# Side-chain replacements in a minibinder against a Nostoc pentapeptide repeat protein

A site made of a short strand and its flanking loops poses a mixed chemical problem. Backbone groups that give up water need new hydrogen-bond partners, while nonpolar side chains must be covered without stranding nearby charges. Here such a site, on a pentapeptide repeat-containing protein from Nostoc sp., was paired with a 69-residue minibinder. All structures and outcomes were computed predictions, and none was tested experimentally.

Target sequence: MDGEELRRRYAAGEINFSGLNLSGVNISGSEPMEDVFINIDLSGINLSGANLTDTILAGANLTDANLSNTNLTGANLGQCKLIRANLSGANLTKACLDVVKFMDSDMRGAEL

Starting binder: MSRIDRVRREAKEALRRIAPGKTVEEVEFRIEPDGTIVLVFRIIDPQGNYSEVELTADPNDPDAILRML

A model of the two together, with the target as the first chain:
């Protein structure tokens, strides 16, 4: 599944994308190396257990998202909203967290 | 020690537990005009690369920062 398909399915009301291999996928549609940030709404998305290594999530609204037990190694989360996001057990090593605010989120068992 | 000072110290210790082998430094503490508490840590790997983690809390509940960690 590529990023355009994921965005289309989410916009159609699908929220469960758990356990998928999305390594390297541009999920948000942003181009952070070009300083282009798309504020796509992905609130409530279930990505639990997904392989998100080297993904681009930059600019996404991930409020209430389930990112538990994800591999986010090398992912770009710059400018994301992670309010009430579940990041428990997530691997965030080498992730880009620039301009990210964590409020009421769960990072227990995560690795930075 | 104030409640906020305790939270700053304990948040650093908690971040050290979830960032093993890395250096954790508080790089900013501020209270926004609306009272929002903002605490920023830099997590530095042995090669000198780093991430910044910005933790925010309601002015009446600084311990919410600790509950995230």
């Amino acid at each position: 599944m590529d990023g355009e398909e994921l965005r289309r399915r989410y916009a159609a009301g699908e929220i469960n994308f758990s356990g998928l291999n999305l390594s390297g996928v541009n999920i948000s549609g942003s181009e952070p190396m070009e300083d282009v940030f798309i504020n796509i709404d992905l609130s409530g998305i279930n990505l639990s257990g997904a392989n998100l290594t080297d993904t681009i999530l930059a600019g996404a609204n991930l409020t209430d998202a389930n990112l538990s037990n994800t591999n986010l190694t090398g992912a770009n989360l710059g400018q994301c909203k992670l309010i009430r996001a579940n990041l428990s057990g997530a691997n965030l090593t080498k992730a880009c967290l620039d301009v990210v605010k964590f409020m009421d989120s769960d990072m227990r068992g995560a690795e930075l | 020690m104030s409640r906020i000072d305790r939270v700053r110290r304990e948040a650093k210790e908690a971040l050290r537990r979830i960032a093993p082998g890395k250096t954790v430094e508080e790089v900013e503490f501020r209270i926004e005009p609306d009272g929002t508490i903002v605490l920023v840590f830099r997590i530095i790997d042995p090669q000198g690369n780093y991430s910044e983690v910005e933790l925010t809390a309601d002015p009446n509940d600084p311990d919410a920062i600790l509950r995230m960690l």

Each mutant was made from, and compared with, the best design so far, termed the incumbent. All replacements were in the binder, and every residue cited with a number above 69 belongs to the target.

## 1. K22L/E54N

Binder Lys22, in a loop, lay against target Leu112 and hydrogen-bonded to its backbone. Glu54, on strand 3, touched Lys101 and paired with the Phe102 backbone. There was reason to expect much weaker binding from K22L/E54N. No reliable binding mode emerged. Leucine cannot form a side-chain hydrogen bond, a possible cause, although the replacements were not separated.

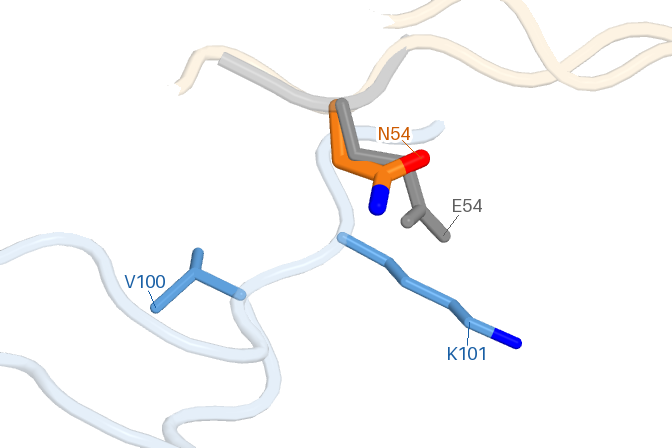
E54N overlaid on the incumbent's pose near Val100 and Lys101, with the old side chain gray, the new one orange and target residues blue. Here and below, any dashes link polar atoms that lie close in one sampled model; the discussion ignores those that don't recur across predictions.

## 2. I18L/K22F/V53A

Ile18, on helix 1, touched target Leu112 and bonded to its backbone, as did Lys22; Val53, on strand 3, rested on Phe102. Together, these replacements were predicted to hurt binding severely. The binder's placement became uncertain, perhaps because phenylalanine lacked lysine's donor group and alanine covered less of Phe102.

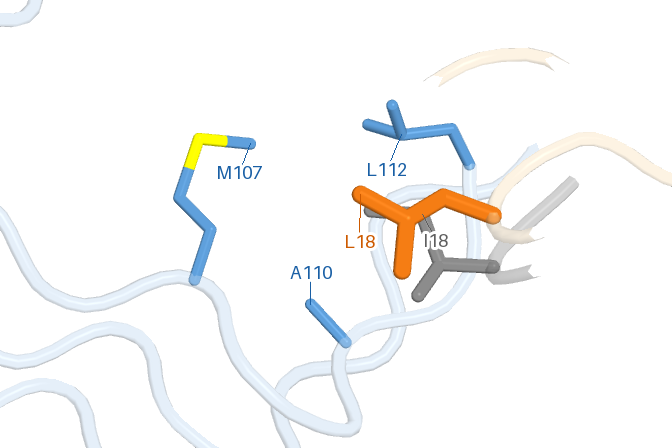
I18L beside target Met107, Ala110 and Leu112.

## 3. I18L/L69M

Ile18 held target Leu112, while the terminal Leu69 only grazed Met107 and Arg108. Under I18L/L69M, the modelled interface became much stronger, and this mutant became the incumbent. Leu18 preserved the Leu112 contacts, Met69 settled against Met107, and Ile43 on strand 2 reached Leu112. Flexible methionine may have improved the nonpolar fit, but credit belonged to the pair.

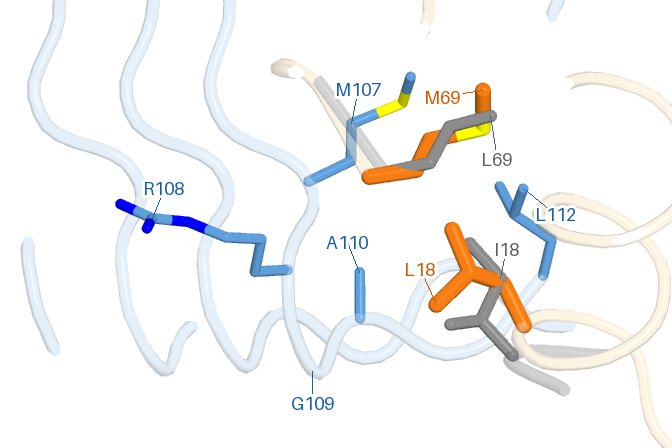
I18L and L69M with target Met107, Arg108 and Leu112.

## 4. L55Y/M69W

Leu55, on strand 3, contacted target Phe102, and Met69 contacted Met107. A large loss of affinity was to be expected from L55Y/M69W. The complex could not be modelled with confidence, possibly because the aromatic rings were too bulky for spaces that had held slimmer side chains.

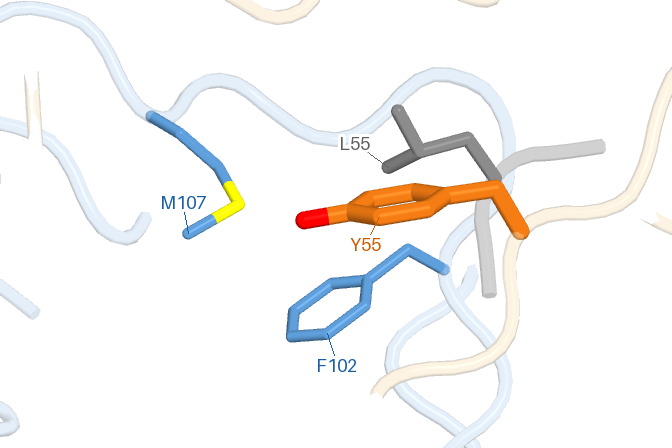
L55Y near target Phe102 and Met107.

## 5. A57G/A64E

Ala57, on strand 3, lightly brushed target Met103, and Ala64, on helix 2, brushed Asp104. Replacing both greatly harmed predicted binding. Gly57 made no lasting contact, Glu64 sat close to Asp104, and binder Thr56 lost its packing against Met103. Repulsion between carboxylates and a strand loosened by glycine were both plausible causes.

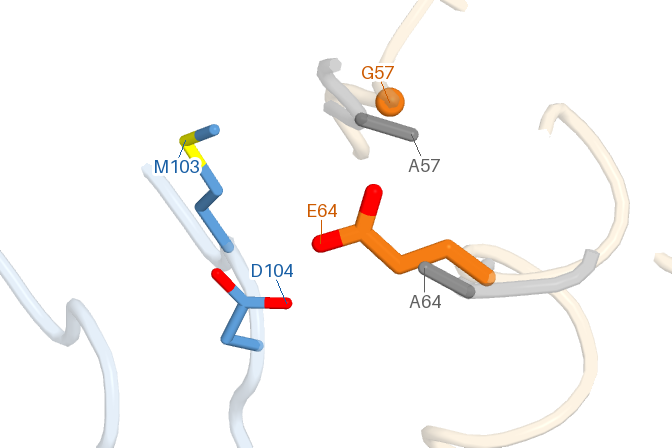
A64E and A57G beside target Met103 and Asp104.

## 6. L18F/M68N

Leu18 engaged target Leu112. Met68, on helix 2, lay across Phe102, Met103, Asp104 and Ser105 and shared a backbone hydrogen bond with Met107. With L18F/M68N, the computed interface became far weaker. No dependable arrangement was found; asparagine may have been too short to span that surface, or phenylalanine too large at position 18.

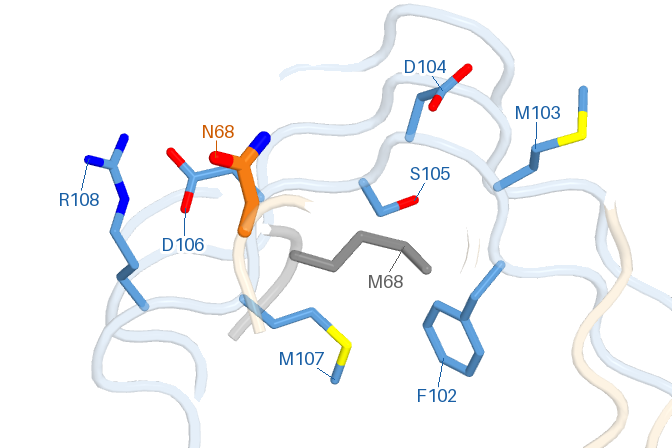
M68N along the target segment from Phe102 to Arg108.

## 7. S51A/E54Y/M68R

Ser51, on strand 3, hydrogen-bonded to the backbone of target Ala95, Glu54 met Lys101 and Phe102, and Met68 covered Phe102 through Ser105. There were grounds to expect stronger binding from S51A/E54Y/M68R, and all three were carried forward.

The binder shifted. Ala51 packed against Val100 and Phe102, while Tyr54 lay against Lys101 and Met103 and made backbone bonds with Phe102 and Asp104. Arg68 formed a salt bridge to Asp104 and kept the Met107 backbone bond. Along strand 3, Asn49 reached Asp98, and Tyr50 and Glu52 paired with the backbones of Val99 and Val100. Longer strand pairing and complementary charge probably outweighed the packing lost by Leu18 and Ala19 on Leu112 and by Pro20 on Glu111.

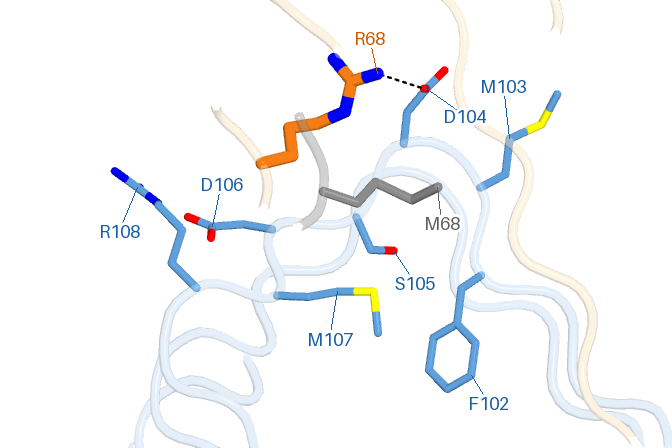
M68R with target Phe102 through Arg108, including Asp104.

## 8. Y50S/A51L/R67E

Tyr50 paired with target Val99, Ala51 abutted Val100 and Phe102, and Arg67, on helix 2, skimmed Arg108. This combination was predicted to impair binding substantially. Leu51 reached Leu97 and Phe102, and Ala19 regained Leu112, but the backbone bonds to Val99 and Val100 disappeared, as did the contact of Asn49 with Asp98. The larger leucine may have pried the strand away.

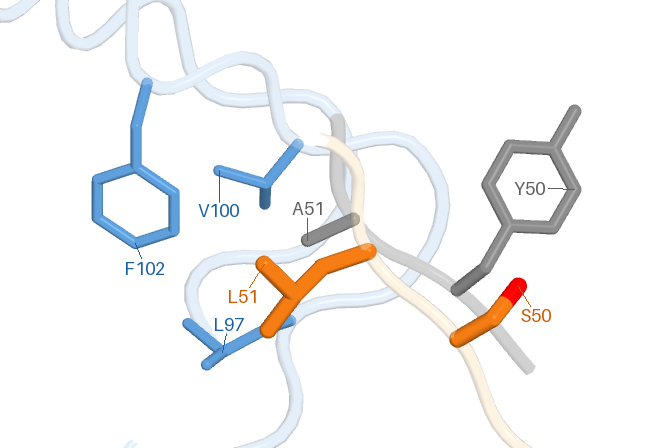
A51L and Y50S near target Leu97, Val100 and Phe102.

## 9. N49H/Y50I

Asn49 touched target Asp98, and Tyr50 bonded to Val99 through its backbone. Under N49H/Y50I, the interface was predicted to strengthen, giving a new incumbent. Both interactions persisted, and the Ile50 backbone added a hydrogen bond to Asp98. Isoleucine's preference for extended conformations may have helped, though a contribution from histidine could not be excluded.

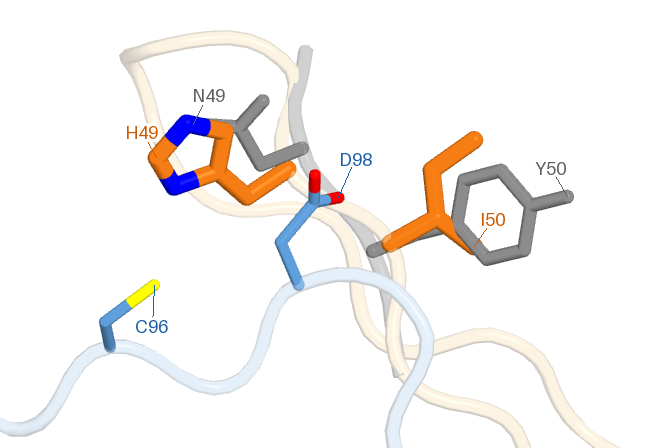
Y50I and N49H beside target Cys96 and Asp98.

## 10. H49N/A51L/M69Q

His49 rested on target Asp98 and Ala51 on Phe102, while Met69 now scarcely reached Met107 and Arg108. There was reason to expect far weaker binding after these replacements. No convincing complex resulted. Leu51, shared with mutant 8, again suggested crowding near Phe102, although it was never tested alone.

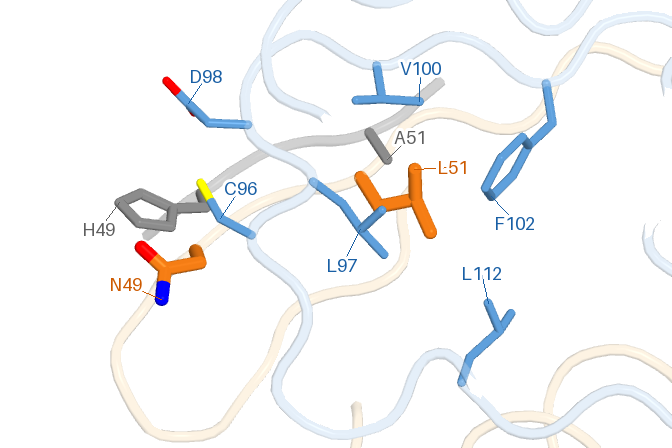
A51L and H49N with target Leu97, Asp98, Val100 and Phe102.

## 11. L18I/E52L

Leu18 made a backbone bond with target Leu112, and Glu52 did so with Val100 and Phe102. The pair neither helped nor hurt predicted binding appreciably, so the incumbent stayed. Those bonds survived, as main-chain interactions often do when side chains change. Ile18 also packed against Met107 and Leu112, without evident net benefit.

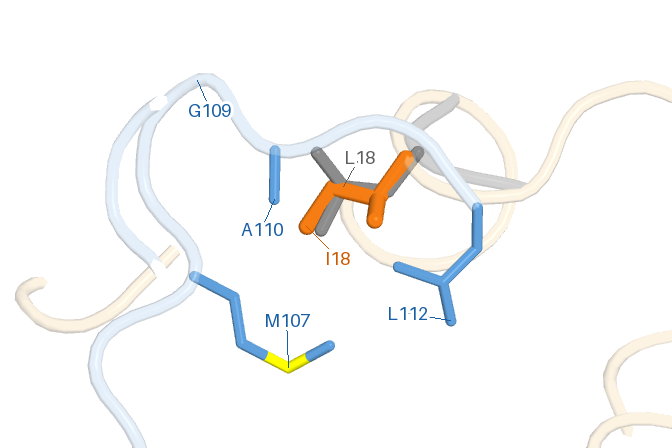
L18I near target Met107, Ala110 and Leu112.

## 12. K22E/R67N

Lys22 hydrogen-bonded to the backbone of target Leu112, whereas Arg67 had only marginal contact with Arg108. Under K22E/R67N, the modelled interface weakened greatly. The binder had no well-defined position. A carboxylate would be a poor substitute for lysine's donor group, consistent with mutants 1 and 2, but losing Arg67 may also have mattered.

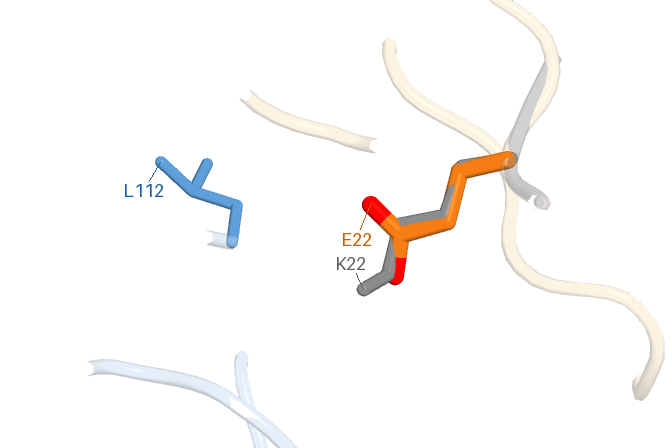
K22E overlaid on the incumbent's pose beside target Leu112.

## 13. L18K/I50V/Y54E

Leu18 bonded to target Leu112, Ile50 bonded to Asp98 and Val99, and Tyr54 covered Lys101 and Met103. Essentially unchanged affinity was to be expected from this mutant, which was not adopted. Backbone bonds held at all three positions. Glu54 kept Met103 but not Lys101, Lys18 touched Met107 and bonded to its backbone, and Ala19 met Leu112. Gains and losses may have cancelled, or each may have been small.

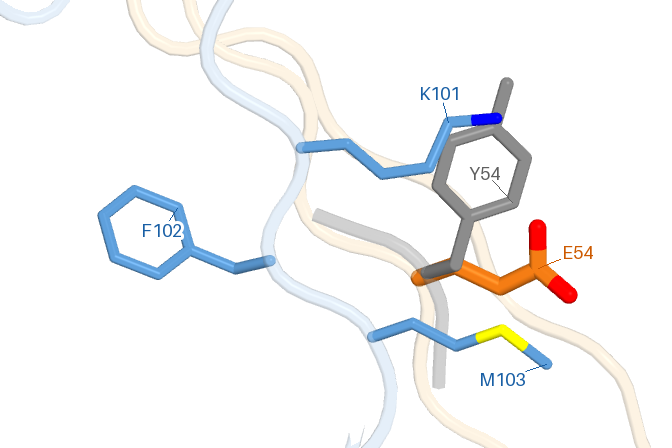
Y54E with target Lys101, Phe102 and Met103.

## 14. H49F/E52Q/V53T

His49 contacted target Asp98, Glu52 paired with Val100 and Phe102, and Val53 lay against Phe102. These strand 3 replacements badly hurt computed binding. No trustworthy geometry was obtained. Threonine resembles valine in shape, but its hydroxyl may have been unfavorable beside the Phe102 ring; the other replacements remained possible contributors.

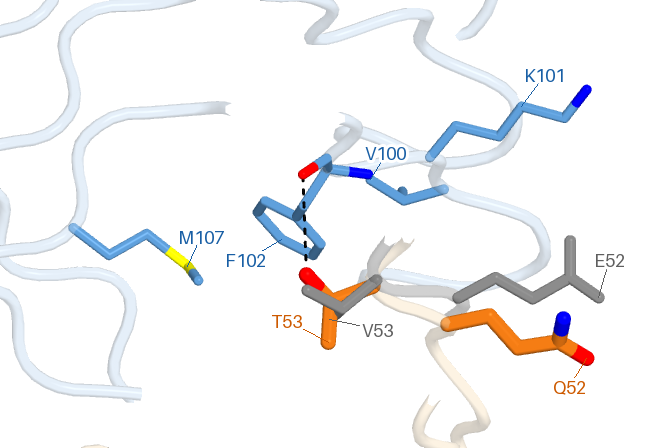
E52Q and V53T near target Val100, Lys101 and Phe102.

## 15. V53I/M69Y

Val53 packed against target Phe102, and Met69 sat at the fringe of Met107 and Arg108. With V53I/M69Y, the predicted interface became much weaker. Yet Ile53 retained Phe102, Tyr69 lay on Met107, and Ala19 reached Leu112. The contacts did not explain the loss.

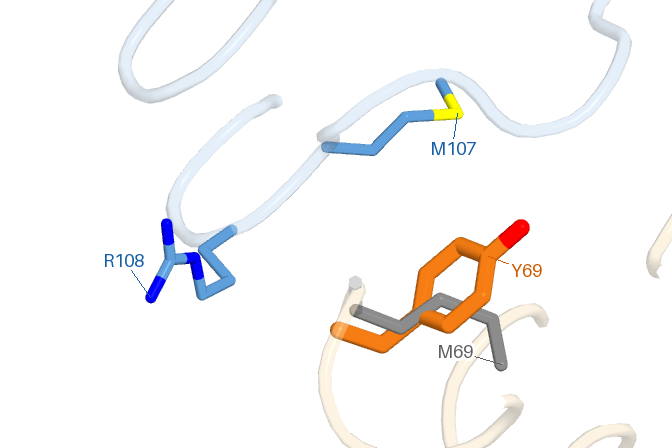
M69Y beside target Met107 and Arg108.

## 16. L18Y/I43Y/R67M

Leu18 bonded to target Leu112, which Ile43 now only grazed, and Arg67 brushed Arg108. There were grounds to expect a steep fall in affinity from L18Y/I43Y/R67M. The binding mode was unresolved. Two tyrosines may have overfilled the region around Leu112 or disturbed the binder's own packing.

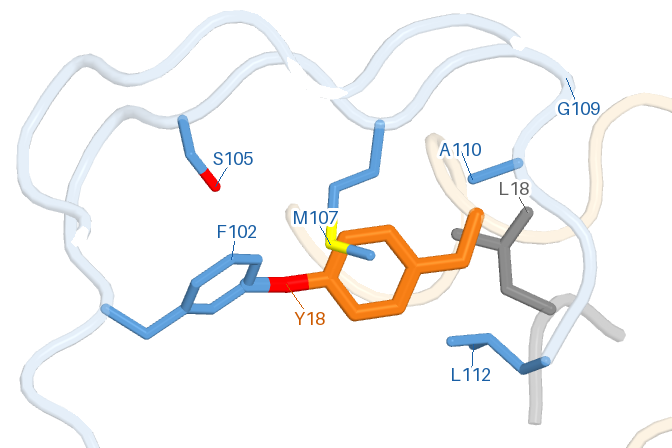
L18Y with target Phe102, Met107 and Leu112.

## 17. L18N/I43V/V53E

Leu18 and, more loosely, Ile43 adjoined target Leu112, while Val53 covered Phe102. Together, the replacements were predicted to damage binding heavily. The binder could not be placed reliably. Burying a carboxylate against Phe102 would probably be costly, and asparagine and valine offered less nonpolar surface than their predecessors.

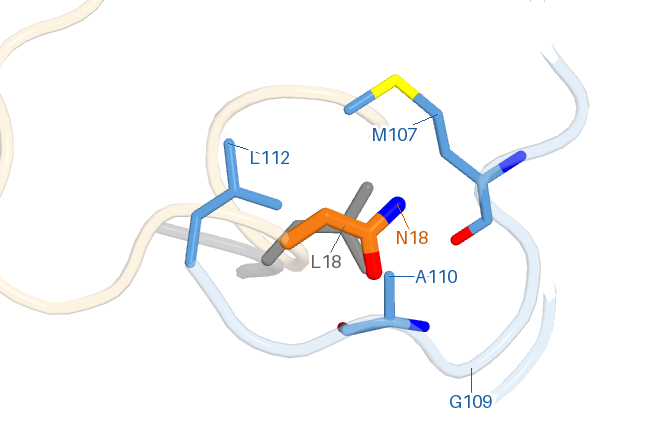
L18N overlaid on the incumbent's pose near target Met107, Ala110 and Leu112.

## 18. L18E/A19Q/I50M

Leu18 bonded to target Leu112, the loop residue Ala19 skimmed it, and Ile50 bonded to Asp98 and Val99. Under L18E/A19Q/I50M, the computed interface became far weaker. No secure arrangement emerged. Because the earlier bonds came from the binder's backbone, the contacts offered no clear cause.

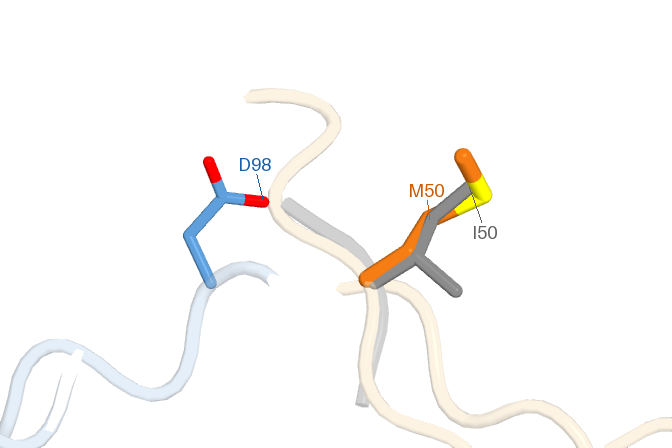
I50M overlaid on the incumbent's pose beside target Asp98.

## 19. H49N/L55A

His49 lay against target Asp98, and Leu55 by now made only glancing contact with Asp104. There was reason to expect about the same binding from H49N/L55A, and the incumbent was retained. Asn49 and Ala55 reproduced those contacts, suggesting that neither larger side chain was essential in this arrangement.

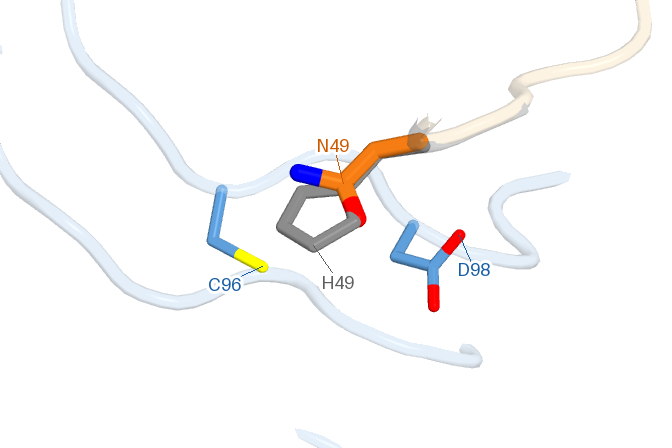
H49N near target Cys96 and Asp98.

## The final design and the target's preferences

Mutant 9 was the best design overall, carrying I18L/N49H/Y50I/S51A/E54Y/M68R/L69M. Its interface was modelled with confidence, and its predicted binding far exceeded that of the starting binder.

Final binder: MSRIDRVRREAKEALRRLAPGKTVEEVEFRIEPDGTIVLVFRIIDPQGHIAEVYLTADPNDPDAILRRM

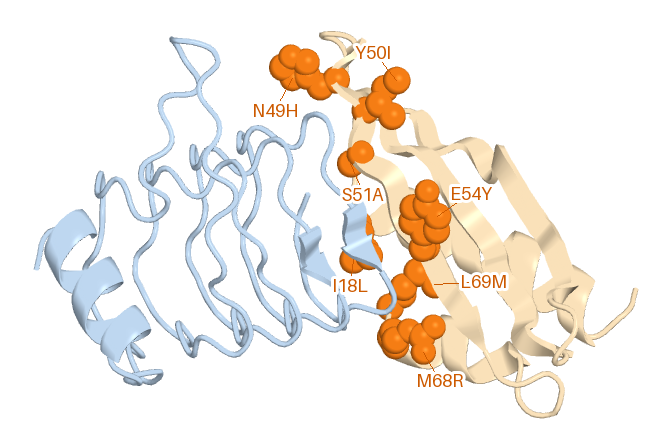
The final complex, with the target pale blue, the binder pale orange and side chains that differ from the start as orange spheres.

The predictions favored a binder strand, from position 50 to 56, hydrogen-bonded along target Asp98 to Asp104. Where the backbone did the bonding, side chains had some latitude: isoleucine or valine served at 50, glutamate or leucine at 52, and tyrosine or glutamate at 54. Positions facing target Phe102 appeared stricter, favoring a small alanine at 51 and valine at 53. Target Asp104 was met by a hydrogen-bonding Thr56 and a long, cationic Arg68, whose backbone also bound Met107 and Arg108. Target Leu112 was held by the backbone of position 18 and by Lys22, which was never replaced without a large predicted loss.

The predictions disfavored leucine at 51, smaller, larger or polar substitutes for Val53, an acid at 64 near target Asp104, aromatic residues at 18, and departures from Met69 or Arg67, despite the slight contacts of those two. Because every mutant combined replacements, these preferences remained inferences. Overall, the models favored continuous backbone pairing, compact nonpolar side chains against target Phe102, and a positive charge beside target Asp104.